# Designing a minibinder against TsaE

TsaE is a bacterial protein that helps make threonylcarbamoyladenosine, a modified nucleoside of tRNA. The version studied here comes from Zetaproteobacteria, and the sequence may cover only one domain.

Target sequence: MIFSINNEAEMTQFAQDLASKAQAGQCFALQGDLGAGKSFLARAMMRALGVTDEALPSPTFAIIQEYEAANDLKIAHMDWYRLEGQHDIEALGIYEYFDKPWLTFIEWTERAPQVLPKNTTVIRISLDDTDQDKRKVEINP

Starting binder, 70 residues: MEPEYIVKADYITDDGILRRMTAIVAESNIRPVPGYRLVADLKLFHSRTGEPRIFIAKVLEIRPFERAGR

Computed backbone of the complex, before any changes:
């Protein structure tokens, strides 16, 4: 599915809609260039799920950030940017995050796409060539 | 170039909430404390202002972070 997003307010609403359907055991692979809005989308979804932290790690610094959300849901937000392939990623013990009670968001999955669960939801965010505020969001492209 | 480590650590937010992070931390930000324990200085940023905050985190797991070509 393809969605046209005109601004940050629309991306926030899109995130809230996605979060309303999200369940423990799901994994979201966030794809797109630097500055495309991967962290914005993930954080907006996490905020809708009850994560209200005011101080956040740098996405590139923190490899795995854990949160507790409503209804015994646990959230993992990962960024694989600094990792160099499957071996590095597997050494982090990431497989526990693909099952209940975890809901997992992963940026830079291109580092090791083969370790992702088969049912991973892929969200690809791309910039619009004509309007820097617009985004194209593709789900499972 | 300073050695870096992959560190799993617990810290307490300003609101008193326990959080866990796995992060790449430079050796100079990892310190021994009494009881054969380690702490790490984790730099976080306020989501609205971008102001840095340093949280002292209890190290649970640590190992060297190695890069290709070193």
């Amino acid at each position: 599915m393809i969605f046209s997003i005109n601004n940050e307010a629309e991306m926030t609403q899109f995130a809230q809609d996605l979060a309303s359907k999200a369940q423990a055991g799901q994994c979201f692979a966030l794809q797109g260039d630097l500055g495309a809005g991967k962290s914005f989308l993930a954080r907006a979804m996490m905020r809708a799920l009850g994560v209200t932290d005011e101080a956040l790690p740098s996405p590139t610094f923190a490899i795995i950030q854990e949160y507790e959300a409503a209804n015994d849901l646990k959230i993992a937000h990962m960024d694989w940017y600094r990792l160099e392939g499957q071996h590095d990623i597997e050494a982090l013990g990431i497989y526990e995050y693909f099952d209940k009670p975890w809901l997992t968001f992963i940026e830079w999955t291109e580092r090791a796409p083969q370790v992702l669960p088969k049912n991973t939801t892929v969200i690809r965010i791309s910039l619009d060539d004509t309007d820097q505020d617009k985004r194209k969001v593709e789900i499972n492209p | 170039m300073e050695p870096e480590y992959i560190v799993k650590a617990d810290y307490i937010t300003d609101d008193g909430i326990l959080r866990r992070m796995t992060a790449i931390v430079a050796e100079s930000n990892i310190r021994p404390v009494p009881g054969y324990r380690l702490v790490a200085d984790l730099k976080l940023f306020h989501s609205r202002t971008g102001e840095p905050r340093i949280f002292i985190a209890k190290v649970l797991e640590i190992r060297p972070f190695e890069r290709a070509g070193r």

The site centers on the target strand running from I63 to E68. On one side lies a loop extending from acidic D53 and E54 to aromatic F61; on the other are R82, E84 and a helical stretch that includes L92. The binder's second strand pairs with the target strand through backbone hydrogen bonds.

All structures and binding changes described here are computed predictions, not measurements. Each mutant carries three replacements in the binder and is compared with the running best, initially the starting design.

## The target strand and the acidic loop

The first mutant combines Y11Q, R19S and L44V. Binder Y11 hydrogen-bonds to target Q65, R19 forms a salt bridge with target D53 and lies against Y67, and L44 rests on target A55, L56 and P57. The mutant is predicted to associate far less readily than the running best. No reliable bound arrangement emerges. All three side chains become smaller, so the loss of charge pairing and packing together is a plausible cause.

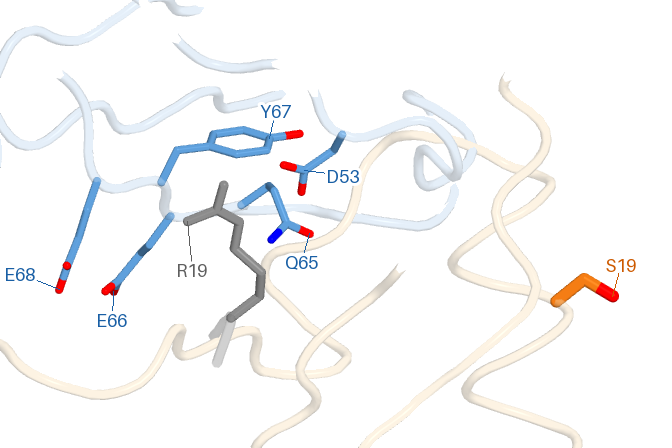
R19S near target D53, Q65 and Y67, with the mutant superimposed on the earlier pose, the old side chain in gray, the new one in orange and target residues in blue. The close-ups each come from a single predicted structure, whose polar contacts are dashed; the discussion ignores those that don't recur across predictions.

Next come D15E, I56T and E66D, at binder positions that make no consistent contact with the target. Predicted affinity goes up, and this mutant becomes the running best. Only E15 gains contacts, lying against target E54 and hydrogen-bonding to its backbone. The extra methylene may supply enough reach to outweigh the meeting of two negative charges, although T56 and D66 could contribute indirectly.

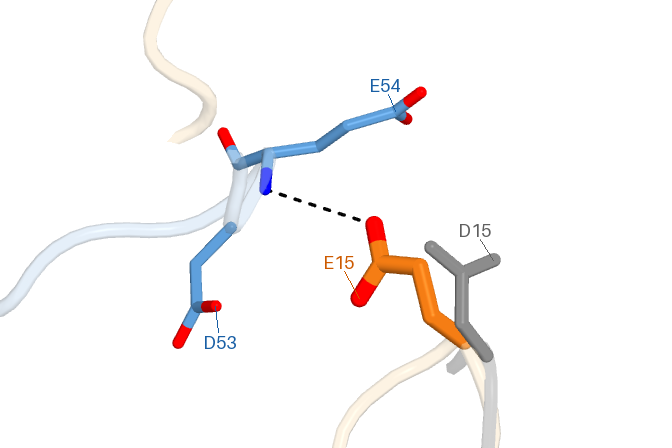
D15E beside target D53 and E54.

The replacements D14R, S47P and E61S follow. Of the original residues, only S47 engages the target steadily, through hydrogen bonds to the E54 backbone and contact with L56. Judged against the running best, the modelled hold is looser. The binder repositions, P47 meets target R43, A55 and L56, and the salt bridge from binder E4 to target R82 disappears. Proline has neither a backbone NH nor a hydroxyl, which probably explains the lost bonds to E54 but need not explain the overall result.

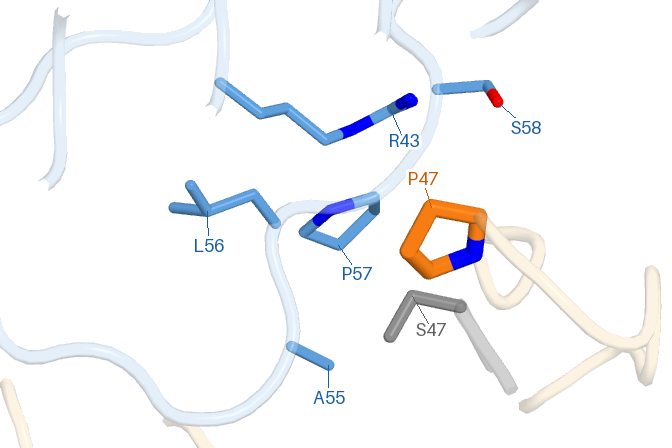
S47P near target R43, A55 and L56, with the earlier binder superimposed on the new pose.

Another mutant carries L44F, S47D and F65K. Binder L44 and S47 line the target segment from E54 to P57, while F65 leans on target R82. The mutant is expected to associate about as readily as the running best, which is retained. F44 extends to target F61, D47 forms a salt bridge with target R47 while keeping the backbone bond to E54, and K65 bonds to the R82 backbone. These gains may be offset by losses elsewhere, including the contact of binder I6 with target L92.

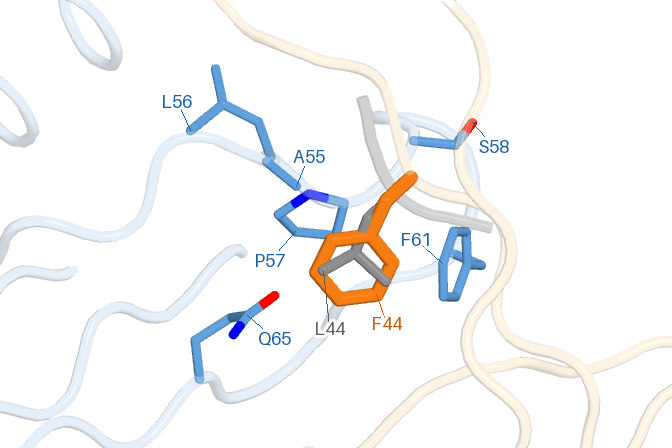
L44F among target A55, L56, P57 and F61.

## The paired strands and their neighbors

Consider E15F, R20L and K43A. Binder E15 bonds to the backbone of target E54, R20 hydrogen-bonds through its backbone to target Q65 and E66 and lies along E66, and K43 only grazes target S58 and F61. Predicted affinity falls sharply, and the mutant is discarded. The complex cannot be modelled with confidence. Leucine can still make backbone bonds, so the trouble may lie in putting nonpolar side chains beside the acidic E54 and E66.

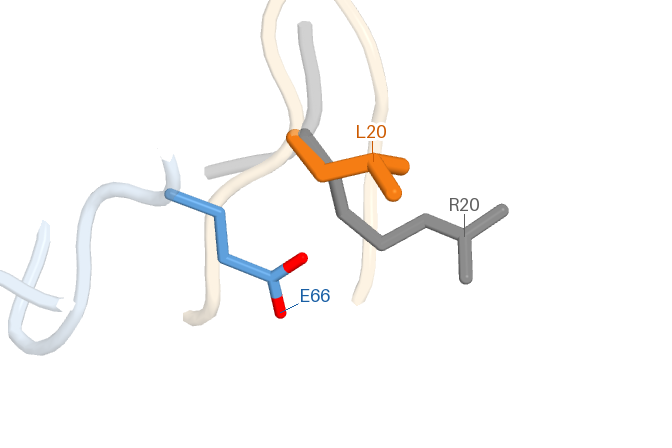
R20L beside target E66.

In the Y11W, A23G and R48Q mutant, the residues replaced are Y11, bonded to target Q65; A23, resting on target F61; and R48, which has no regular partner. Its computed hold is much looser than that of the running best. W11 meets target P57 and loses the Q65 bond, while G23 and Q48 make only glancing contacts. Glycine removes a packing methyl group and is a poor strand former, so it may weaken the pairing just as the tyrosine hydroxyl is lost.

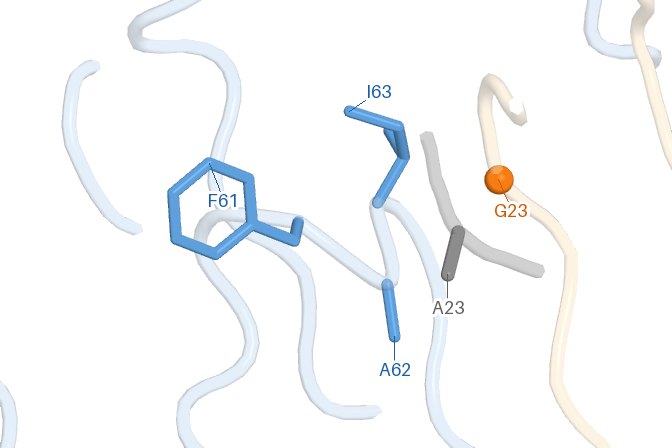
A23G next to target F61, A62 and I63.

M21K, I24Y and F65D alter three hydrophobic residues. M21 nestles among target P57, F61, A62 and Q65; I24 bonds to the F61 backbone and touches target I63 and R82; F65 also touches R82. The mutant is predicted to associate far less readily. Y24 preserves the isoleucine's contacts, but K21 keeps only A62 and Q65, and D65 scarcely reaches R82. A charge in methionine's largely nonpolar niche is one likely cost.

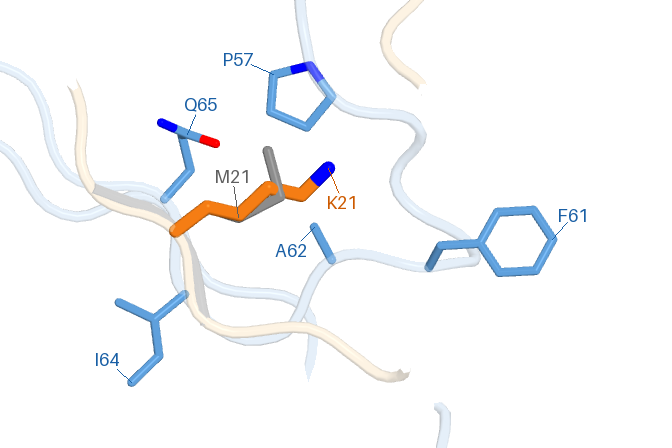
M21K among target P57, F61, A62 and Q65.

## The loop from D53 to F61

The next mutant reverses an earlier replacement with E15D and adds F45N and F55Y. E15 adjoins target E54, F45 pairs with the backbone of target L56 and touches S58, and F55 contacts target A55. Predicted affinity goes down. In a shifted complex, N45 touches target F61 but loses the backbone pairing, and Y55 has no stable partner. D15 still bonds to the E54 backbone and adds A55, so the two phenylalanine replacements seem the likelier cause.

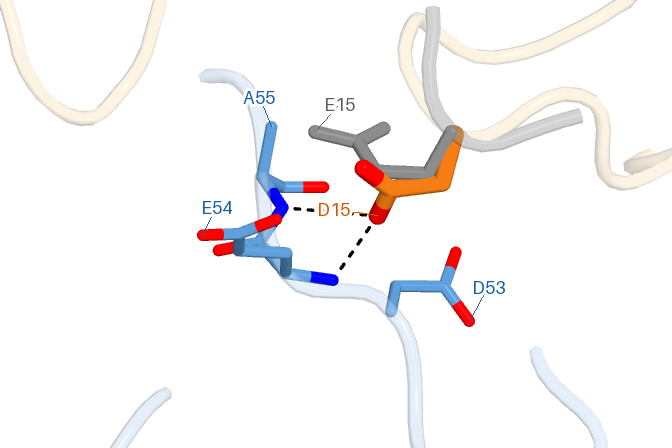
E15D near target D53, E54 and A55, with the earlier binder overlaid on the new pose.

R19Y, K43L and G69Y make three side chains more hydrophobic. R19 pairs with target D53 and lies against Y67, whereas K43 brushes target S58 and F61, and G69 brushes target E84. Against the running best, the modelled hold is much looser. Y19 touches both of the arginine's partners but cannot form the salt bridge; L43 meets target F61, and Y69 finds no lasting contact. This suggests that bulk at position 19 cannot substitute for positive charge.

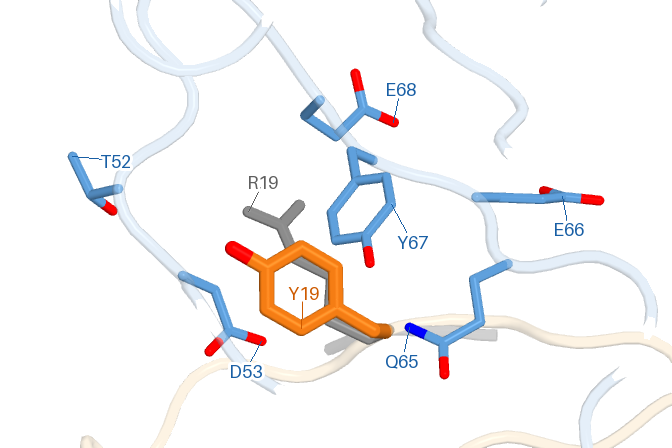
R19Y near target D53 and Y67.

H46D, R48E and G69R affect the margins: H46 skims target E54 and A55, R48 has no settled contact, and G69 skims target E84. The mutant is expected to associate less readily than the running best. The new residues make at most faint contacts, and the binder moves, gaining a salt bridge from K8 to target E96 but losing its E4 bridge to R82 and Y11 bond to Q65. The rearrangement may matter more than any local interaction.

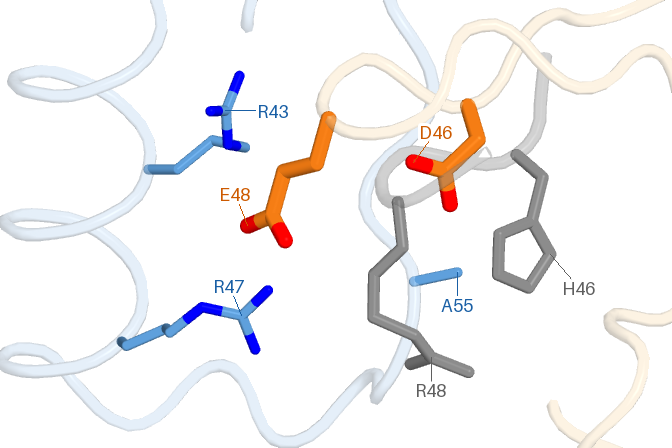
H46D and R48E near target R43, R47 and A55, with the earlier binder overlaid on the new pose.

G69R appears again with T13W and T22Y. Binder T13 and G69 lightly touch target D53 and E84, respectively, while T22 pairs with the backbone of target I63 and I64 and rests against I64. Predicted affinity drops steeply. Y22 keeps the threonine's contacts, W13 reaches target P57, and R69 stays unengaged. The large rings may force the accompanying change in position, which costs the links from binder E4 to target R82 and from E15 to target E54.

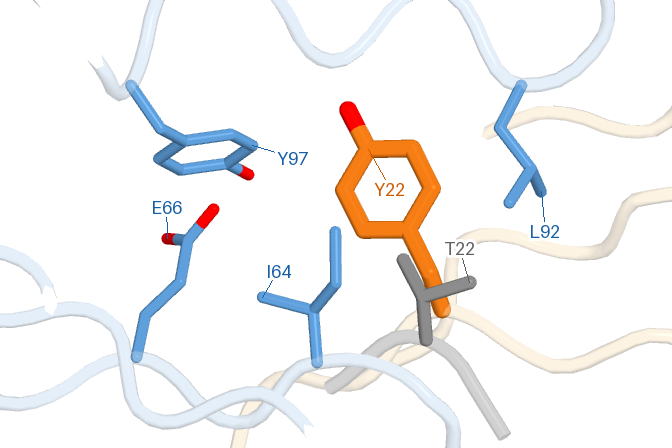
T22Y near target I64, E66, L92 and Y97.

D14R and S47P now recur, this time with L38N. D14 and L38 lack steady target contacts, and S47 holds the target's E54 backbone and touches L56. Judged against the running best, the predicted hold is firmer, and all three replacements are carried forward. The binder settles differently, with P47 now against target T60, Y81 and R82, where its ring may find a better fit. The earlier mutant with D14R and S47P differed only in having E61S in place of L38N. Neither position engages the target, so the contacts do not explain why the two settle so differently.

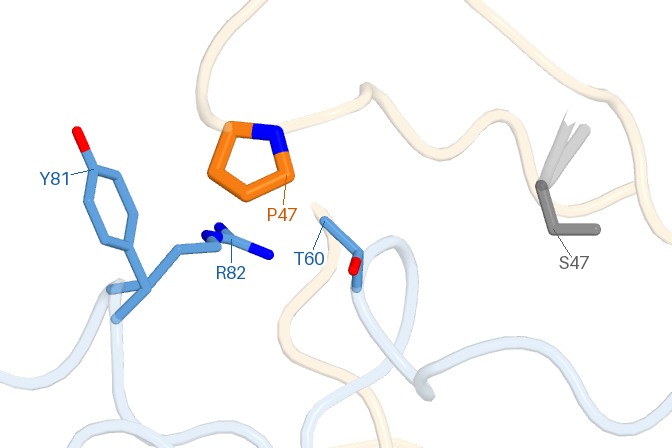
S47P against target T60, Y81 and R82, with the earlier binder superimposed on the new pose.

## The helical flank and the strand edge

I6K, R19M and L44F are applied to this new running best, in which I6 contacts target A91 and L92, R19 retains target D53 and Y67, and L44 lies on target F61. The mutant is predicted to associate less readily. K6 keeps L92 and bonds to its backbone but loses A91, while F44 stays on F61. M19 touches target A55, Q65 and Y67 without a salt bridge, again suggesting that packing is a poor exchange for the charge.

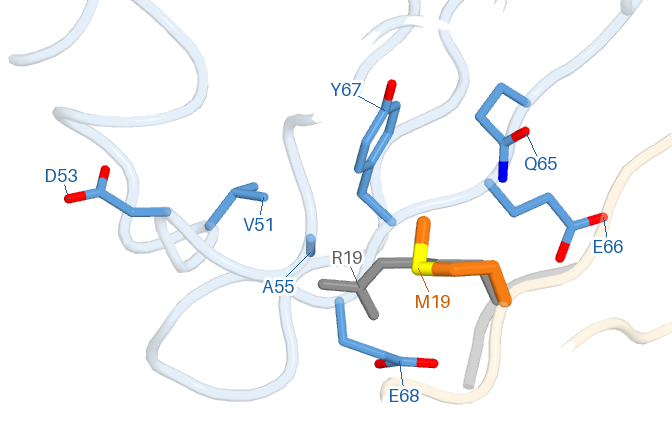
R19M near target D53, A55, Q65 and Y67.

With I12T, I62R and D66E, the only replaced residue in steady contact is D66, whose backbone bonds to target H87. Predicted affinity stays about the same, and the running best is kept. T12 and R62 remain unengaged, and E66 only grazes H87. Binder E15 also loses its bonds to the target backbone, which suggests that these peripheral links are dispensable in this arrangement.

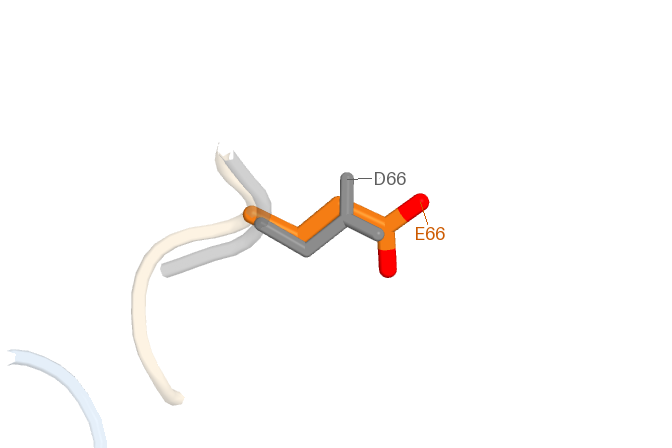
D66E, with no target residue close enough to be drawn.

The I6T, R20E and R67F mutant alters I6, on target A91 and L92; R20, along target Q65 and E66; and R67, which forms salt bridges with target E84 and D88 despite lying near R82. Its computed hold is far looser than that of the running best. No dependable complex is obtained. Phenylalanine cannot make those salt bridges, and E20 would face the like charge of target E66, so poorer charge matching is a reasonable explanation.

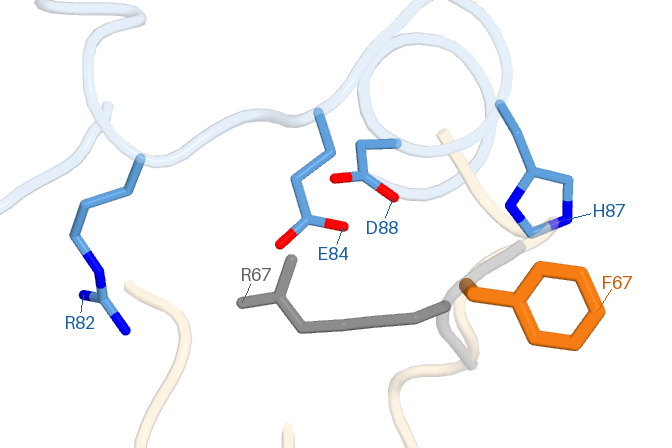
R67F near target R82, E84, H87 and D88, with the mutant overlaid on the earlier pose.

I6E, R53W and R67N change the same I6 and R67, together with R53, which lies against target F61. This mutant is expected to associate far less readily. W53 preserves the F61 contact, E6 keeps L92 but loses A91, and N67 only brushes target H87 and D88. The missing salt bridges and a carboxylate beside a nonpolar patch probably both contribute.

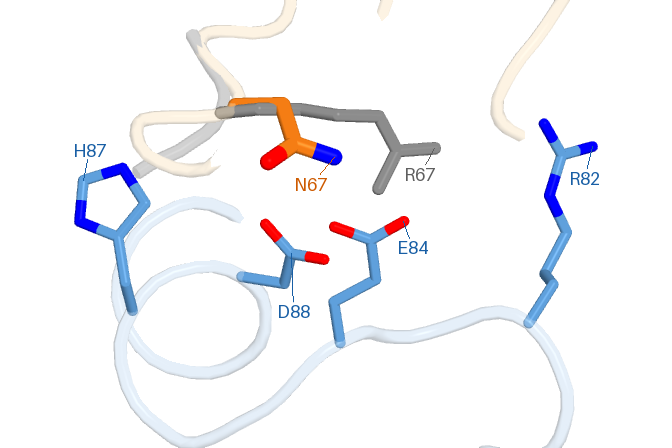
R67N near target R82, E84, H87 and D88.

## What the target wants from a binder

The best design overall carries D14R, D15E, L38N, S47P, I56T and E66D. Its interface is modelled with confidence, and its predicted binding is far stronger than that of the starting design.

Final sequence: MEPEYIVKADYITREGILRRMTAIVAESNIRPVPGYRNVADLKLFHPRTGEPRIFTAKVLEIRPFDRAGR

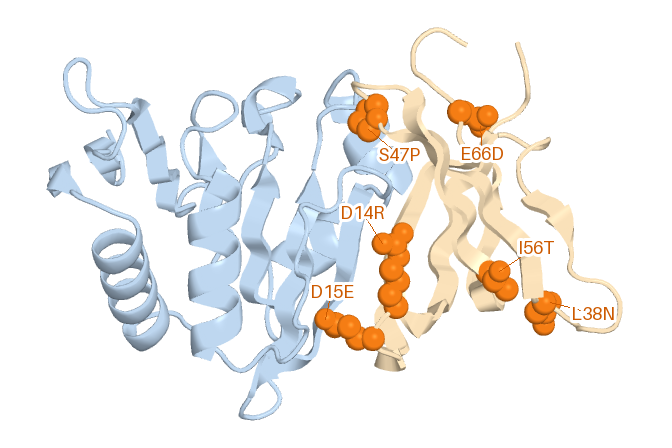
The whole final complex, with the target in pale blue, the binder in pale orange and side chains that differ from the start as orange spheres.

Because replacements come in groups, the preferences at single positions are inferences. The predictions favor a binder strand that pairs with target I63 through E66 by way of positions 20 and 22, keeping methionine at 21, compact threonine at 22 and alanine at 23. Beside it, Y11 supplies a hydrogen bond to target Q65.

They also favor hydrophobic side chains at binder positions 6 and 24 against target L92 and its neighbors, and a cover for target F61, supplied by L44, H46, R53 and F55. Proline at 47 suits the arrangement in which it meets target T60, Y81 and R82, but is not an advantage in every setting.

Around this core, the favored charges complement the target: binder R19 with D53, R20 along E66, R48 with D79, R67 with E84 and D88, and E4 with R82. The changes to avoid are removing the arginine at 19, 20 or 67, placing polar or charged residues at 6 or 21, and introducing glycine or bulky rings into the paired strand, since every mutant containing one of these is predicted to bind more weakly.